The binder covered a surface of a Nudix hydrolase domain-containing protein where strands bearing arginines and aromatic side chains met loops rich in glycine and proline. All structures and changes in binding described here were computed, not measured in the laboratory.

The target sequence was: MTEEAVDGAAGPSWDDGSASHRFRVVPAAYVLLRRGDEVLLQLRQGTGYRDGYWAAAAAGHVEPGESVVAAAAREAREELGLEIAPTDLRPLTVLHRGVPGGPALEQRADFFFAAEAWDGDAVLQERDKAADLRWFTLDDLPDPVVPHELHVLRALRAGAVPPIMTFGFDA

The starting binder sequence was: GPTDAEIRAKVKWYLKQVKKKAKEAIENGFEAKNLKNVISISKKGMKYIEERLLEVDDMDLRNWLTESYATINLIKQAAEKILA

In silico complex, binder last:
Amino acid sequence: MTEEAVDGAAGPSWDDGSASHRFRVVPAAYVLLRRGDEVLLQLRQGTGYRDGYWAAAAAGHVEPGESVVAAAAREAREELGLEIAPTDLRPLTVLHRGVPGGPALEQRADFFFAAEAWDGDAVLQERDKAADLRWFTLDDLPDPVVPHELHVLRALRAGAVPPIMTFGFDA
Amino acid sequence: GPTDAEIRAKVKWYLKQVKKKAKEAIENGFEAKNLKNVISISKKGMKYIEERLLEVDDMDLRNWLTESYATINLIKQAAEKILA
């Protein structure tokens, strides 16, 4: 068979790094600071995304060359002024999430950690991005909470956090 | 390229236009012309967002763009279903 376009020469490959419609999963680290049955949450403001919602007190994208554990520790330092040893960041779950009706290629892998020990006192370092920092019991979470984070917090409340969770695919 | 503020302003404009065309479609009894206008402006907004997602690094802006896309897509799909 004559190939009008030599597919092997023209087609994308999984490892060429240039595919415009390749799946790109943006990894993020979330730190759920725990104290007994309480979790520390921040009230989002001035961010342009879900402002007025409560969210995990530290979270952000993994940076190039950075492990997800390193990202979790860095975000706790940057957002709260806390030092959390990597061995004190306990893996909780990985949330594979999308948005129903969102761009098909825009998906997230959200790595949730729990921490019960750290050095320092939690103080908002980015007051233009959060209005409040407050402890809540898992049985009395505030309203509203960012929905995919609430999904994880509810599983934590129920004592049944699976190693992998999904959100926004089977709504 | 556009700044994050310019991107946000343009997407807000698209959201407003899509909602305006949807309201016009409702007011005109879902005439095919009005439904096609909804679909057309929705496709433009969705394409704009897809192109911007290739270059935006800010986590909050990316999340908002993704949800804005989903909002526009929901309206487009509703118009398509009525038109069908």

This three-helix miniprotein engaged mainly through its third helix, whose Asp60, Arg62 and Glu67 formed salt bridges with target Arg44, Glu106 and Arg50, respectively. Each mutant was made by swapping binder residues in the best design so far, termed the reference, and was compared with it.

Carrying R8H, L53R and L54H, the binder was predicted to be far weaker than the reference. Arg8, on the first helix, had hydrogen-bonded to the backbone of target Gly48, while Leu53, on the second, had rested against target Pro103 and Glu106. The mutant could not be placed reliably, perhaps because histidine lacked arginine's reach or charge disturbed the leucine's site.

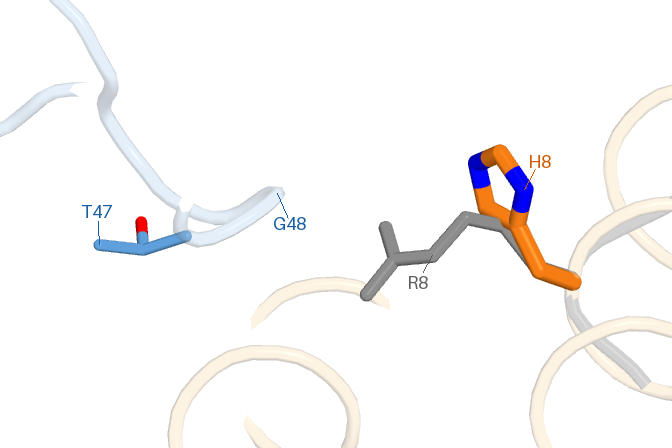
R8H overlaid on the reference pose, with the old side chain gray, the new orange, and target Thr47 and Gly48 blue. These views use one predicted model apiece and draw its polar contacts as dashes; some don't hold up in repeat predictions, and the text doesn't count them.

For the N34S, L54T and N63Q mutant, predicted affinity improved. On the third helix, Asn63 had hydrogen-bonded to target Arg108; Gln63 lay against that arginine and bonded to target Arg97, retaining contact with target Tyr49. The other two positions made no consistent contact, so the longer amide was a plausible but unisolated cause. All three swaps were carried forward.

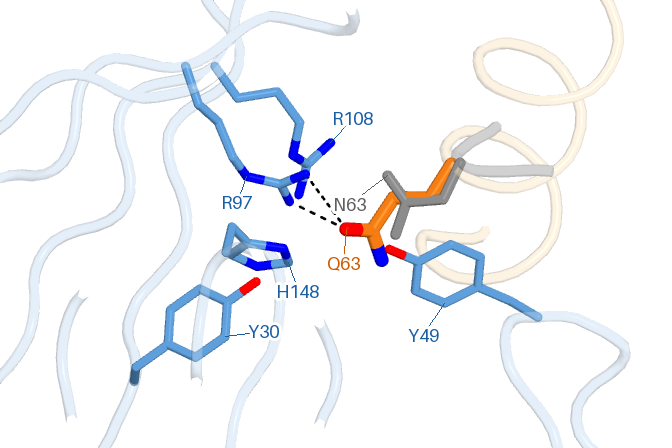
N63Q among target Tyr49, Arg97 and Arg108.

Once E50D, E67T and A70T were introduced, the modelled interaction weakened sharply, leaving no dependable binding mode. Binder Glu67 had supplied a hydrogen bond to target Tyr49 and a salt bridge to target Arg50, which short, neutral threonine was unlikely to replace. Thr70 may also have crowded target Gly101.

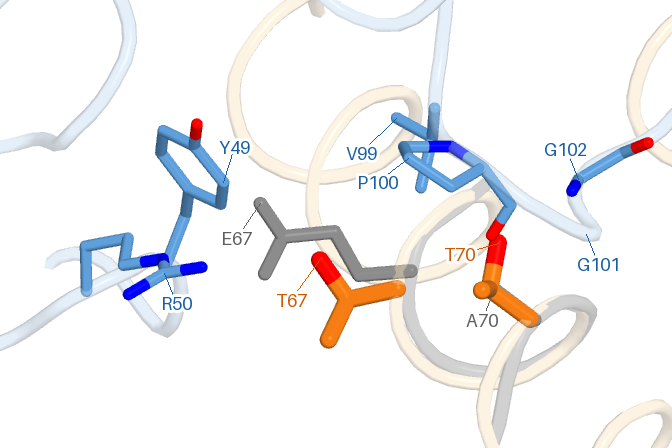
E67T and A70T overlaid near target Tyr49, Arg50 and Gly101.

The computed effect of M46Q, Q63E and Y69H on binding was detrimental. Glu63 gained salt bridges with target Arg97 and Arg108, but His69 kept only target Pro103, where tyrosine had also covered Gly102. The new charge pairs may not have repaid the cost of desolvation and lost packing.

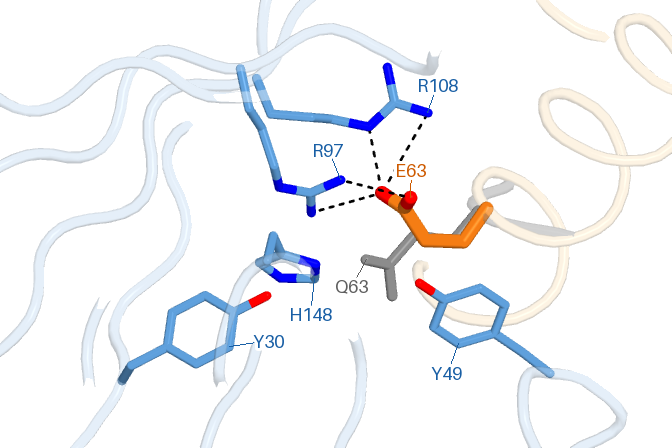
Q63E beside target Arg97 and Arg108.

With M59F alone, the binder was predicted to be stronger than the reference. At the start of the third helix, methionine had touched target Ala28, Tyr30, Gly60 and His61; phenylalanine exchanged Ala28 for Ala59 and kept the rest. Its rigid, flat ring probably suited this patch of small and aromatic residues. The swap was retained.

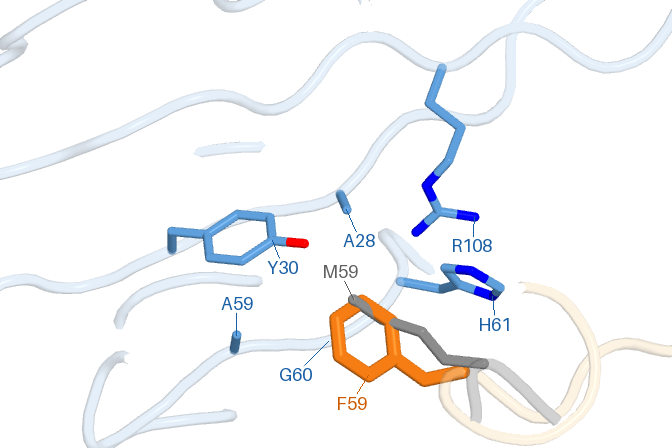
M59F against target Tyr30, Ala59, Gly60 and His61.

For the F59D, Q63L and Y69V mutant, expected affinity declined steeply, and no reliable complex emerged. The swaps put a charge in place of the ring beside target Tyr30, removed the amide bonded to target Arg97, and shortened the side chain over target Pro103. Any of these could have contributed.

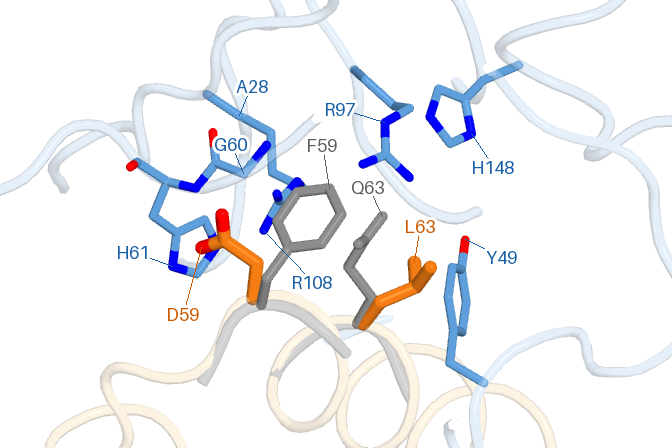
F59D and Q63L overlaid near target Tyr49, His61 and Arg97.

Once Q63I, T66N and E67D were introduced, the predicted interaction became much weaker and its geometry uncertain. Isoleucine could not reproduce the hydrogen bond to target Arg97, and aspartate, although still acidic, may have fallen short of target Arg50. Thr66 had previously rested on target Val99 and Glu106.

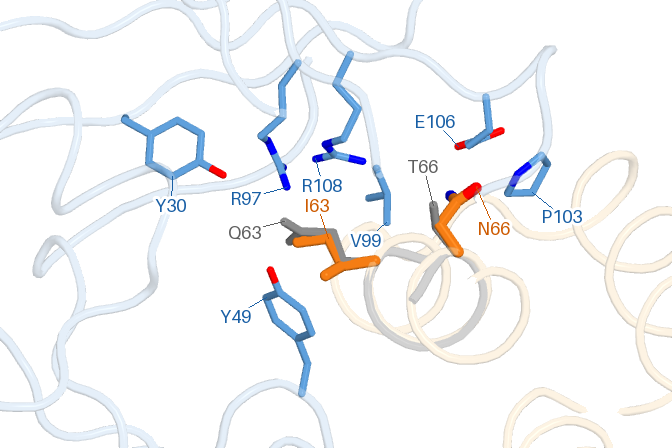
Q63I and T66N overlaid near target Arg97, Val99 and Glu106.

The modelled effect of E31S on binding was essentially neutral. Neither side chain at this binder loop position engaged the target consistently, and the reference stood.

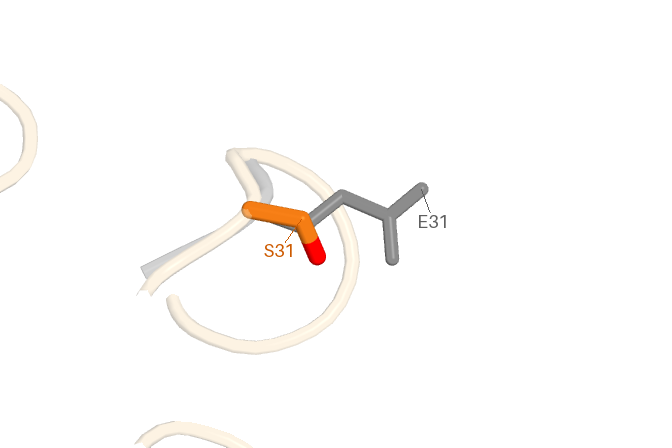
E31S, with no target residue near enough to draw.

Carrying R8K, L53A and A70Q, the binder was expected to be weaker than the reference. Lys8 lost the hydrogen bond to target Gly48, and Ala53 gave up target Pro103 and Glu106. Gln70 met target Val99 and Pro100 instead of Gly101, apparently without compensating for the two shortened side chains.

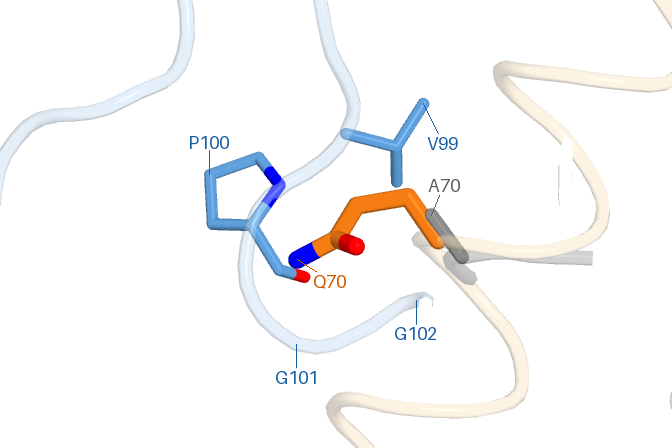
A70Q beside target Val99, Pro100 and Gly101.

For the T3S, D57Y and A70G mutant, computed affinity rose. Ser3 made no regular contact, and Tyr57, in the loop before the third helix, preserved a backbone hydrogen bond to target His61. Gly70 only grazed the target loop where alanine had touched Gly101, while binder Thr54 gained target Arg24. Losing the methyl may have let the helices settle differently, but the contacts gave no clear explanation. All three swaps entered the reference.

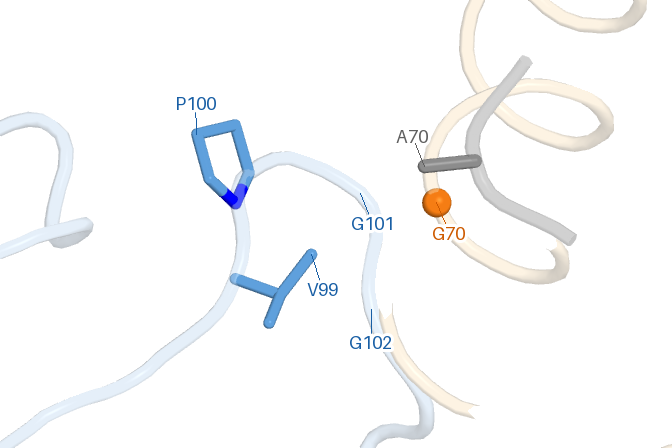
A70G beside target Val99 through Gly102.

Once Y57D, F59M and G70A restored three starting residues, the modelled interaction weakened. Met59 and Ala70 resumed their earlier contacts and Asp57 kept the backbone bond, but binder Thr54 and Leu74 parted from target Arg24 and Gly101, respectively. This agreed with the earlier preference for phenylalanine.

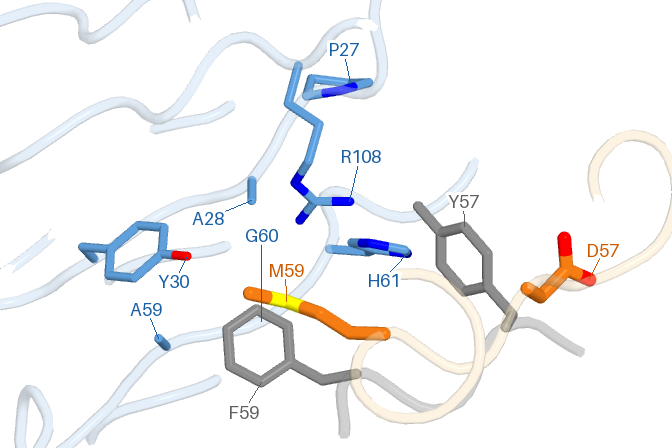
F59M and Y57D near target Ala28, Tyr30 and His61.

The predicted effect of T54L, Q63N and G70A on binding was strongly detrimental. Leu54 lost threonine's contacts with target Ala19 and Arg24, and Ala70 returned to target Gly101. Asn63 hydrogen-bonded to both target Arg97 and Arg108 but no longer lay against the latter, suggesting that an extra hydrogen bond could not replace lost packing.

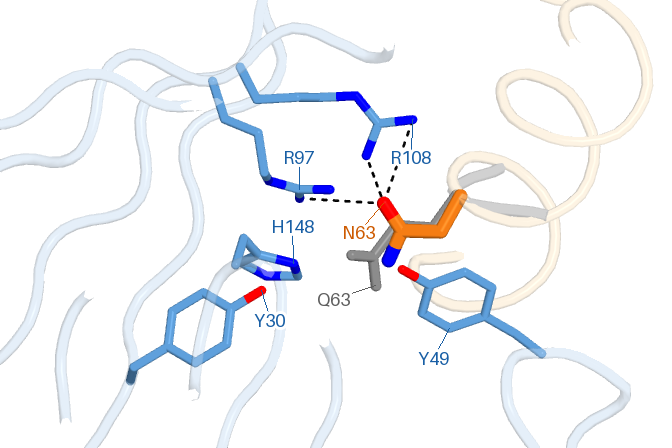
Q63N among target Tyr49, Arg97 and Arg108.

Bearing M46L, K47L and R62I, the binder was predicted to be much weaker than the reference and found no settled position. Of the replaced residues, only Arg62 had steadily engaged the target, at His61 and Glu106, making loss of its salt bridge the likeliest explanation.

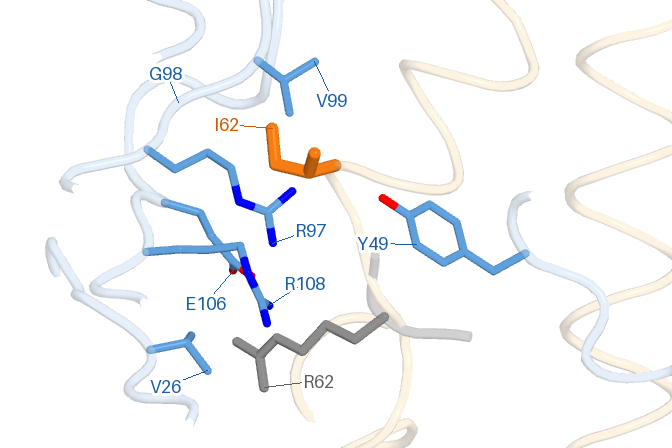
R62I overlaid near target Glu106 and Arg108.

For the Y57T, Y69M and G70L mutant, modelled affinity fell greatly. Thr57 kept the backbone bond, but Met69 lost tyrosine's hold on target Gly102 and Pro103, while Leu70 reached target Val99. An aromatic face can lie flat on glycine and proline, a fit that flexible methionine probably could not match.

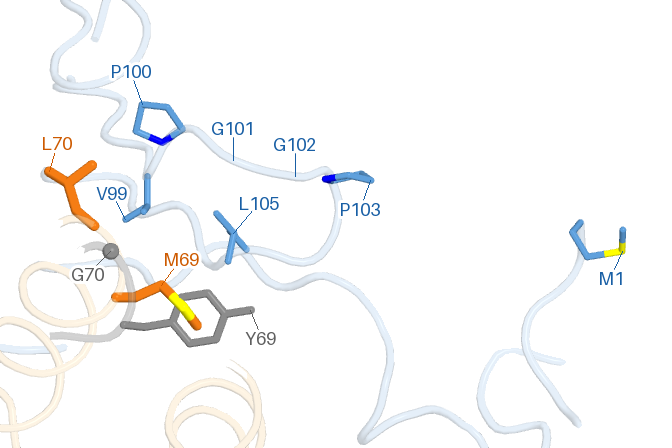
Y69M and G70L beside target Val99, Gly102 and Pro103.

Once Y57D, Q63H and I75T were introduced, the computed interaction weakened severely. His63 retained glutamine's partners, and binder position 75 still lacked steady contacts. Asp57, however, lost the backbone bond to target His61, and binder Phe59 left target Tyr30. Since aspartate had supported that bond before, the contacts explained the decline only partly.

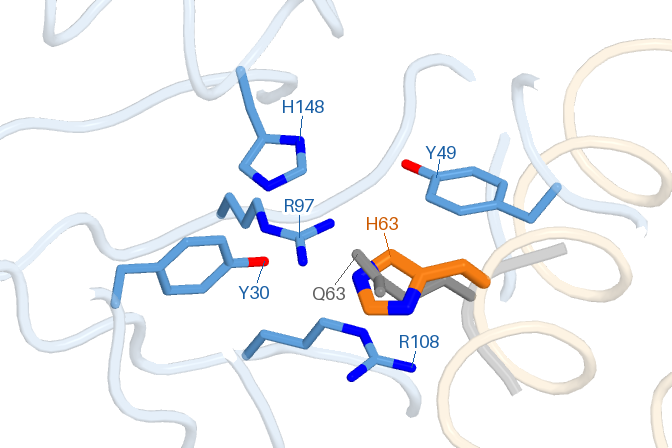
Q63H among target Tyr49, Arg97 and Arg108.

The expected effect of R8Y, R62K and G70Y on binding was highly unfavorable, with no trustworthy placement. The two arginines had bonded to target Gly48 and Glu106, and neither replacement offered a guanidinium's array of donors. Tyr70 may also have been too bulky beside target Gly101.

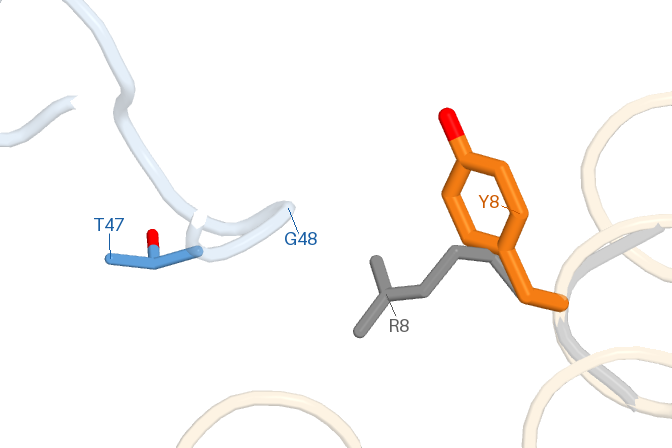
R8Y overlaid near target Thr47 and Gly48.

Carrying R8K, D58A and F59V, the binder was modelled as far weaker than the reference, and its orientation was unresolved. Asp58 had only brushed target His61, so the likelier losses were arginine's bond to target Gly48 and phenylalanine's broad coverage around target Gly60.

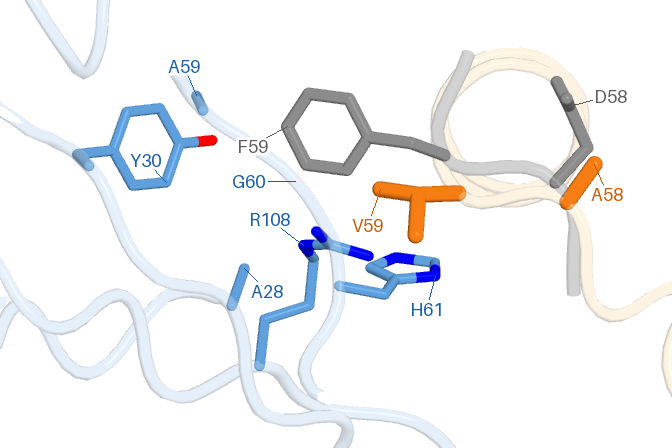
F59V and D58A overlaid near target Tyr30, Gly60 and His61.

For the K47F, Q63Y and E67I mutant, predicted affinity dropped sharply, without a well-defined complex. Binder Lys47 had lacked a regular partner. Tyrosine may have overfilled glutamine's site beside target Arg97, and isoleucine could not maintain the polar bonds to target Tyr49 and Arg50.

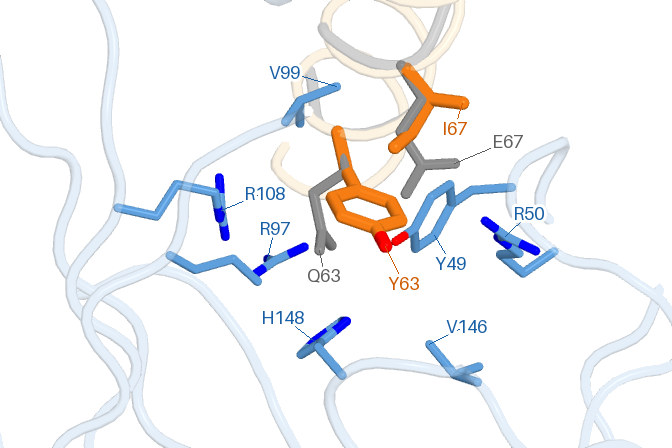
Q63Y and E67I overlaid near target Tyr49, Arg50 and Arg97.

The best design, predicted to bind far better than the start through a well-defined interface, combined T3S, N34S, L54T, D57Y, M59F, N63Q and A70G. Its sequence was: GPSDAEIRAKVKWYLKQVKKKAKEAIENGFEAKSLKNVISISKKGMKYIEERLTEVYDFDLRQWLTESYGTINLIKQAAEKILA

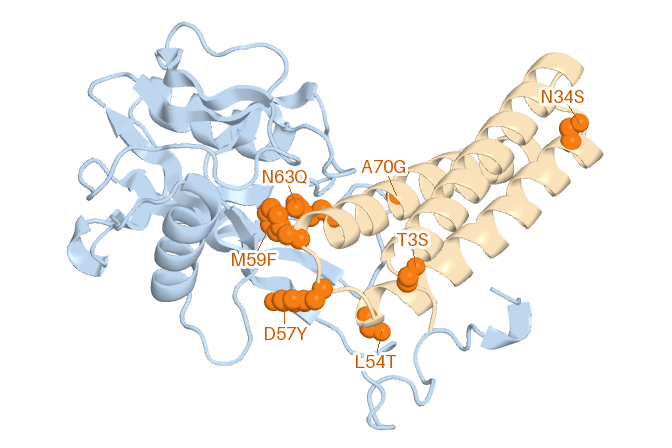
The final complex, with the target pale blue, the binder pale orange and the swapped side chains as orange spheres.

Overall, the predictions favored a binder helix with phenylalanine at position 59 against target Tyr30 and His61, glutamine at 63 among target Tyr49, Arg97 and Arg108, and tyrosine at 69 with a minimal side chain at 70 along the target's glycine-proline loop. Binder Asp60, Arg62 and Glu67 supplied complementary charges, supported by Arg8 at the target backbone and by packing from Leu53 and Thr54. Only the gain from Phe59 was isolated; the other preferences were inferred from contacts and combined swaps. The predictions disfavored mutants that shortened or neutralized the charged anchors, removed the ring at 59 or the tyrosine at 69, replaced Gln63, or added bulk at 70.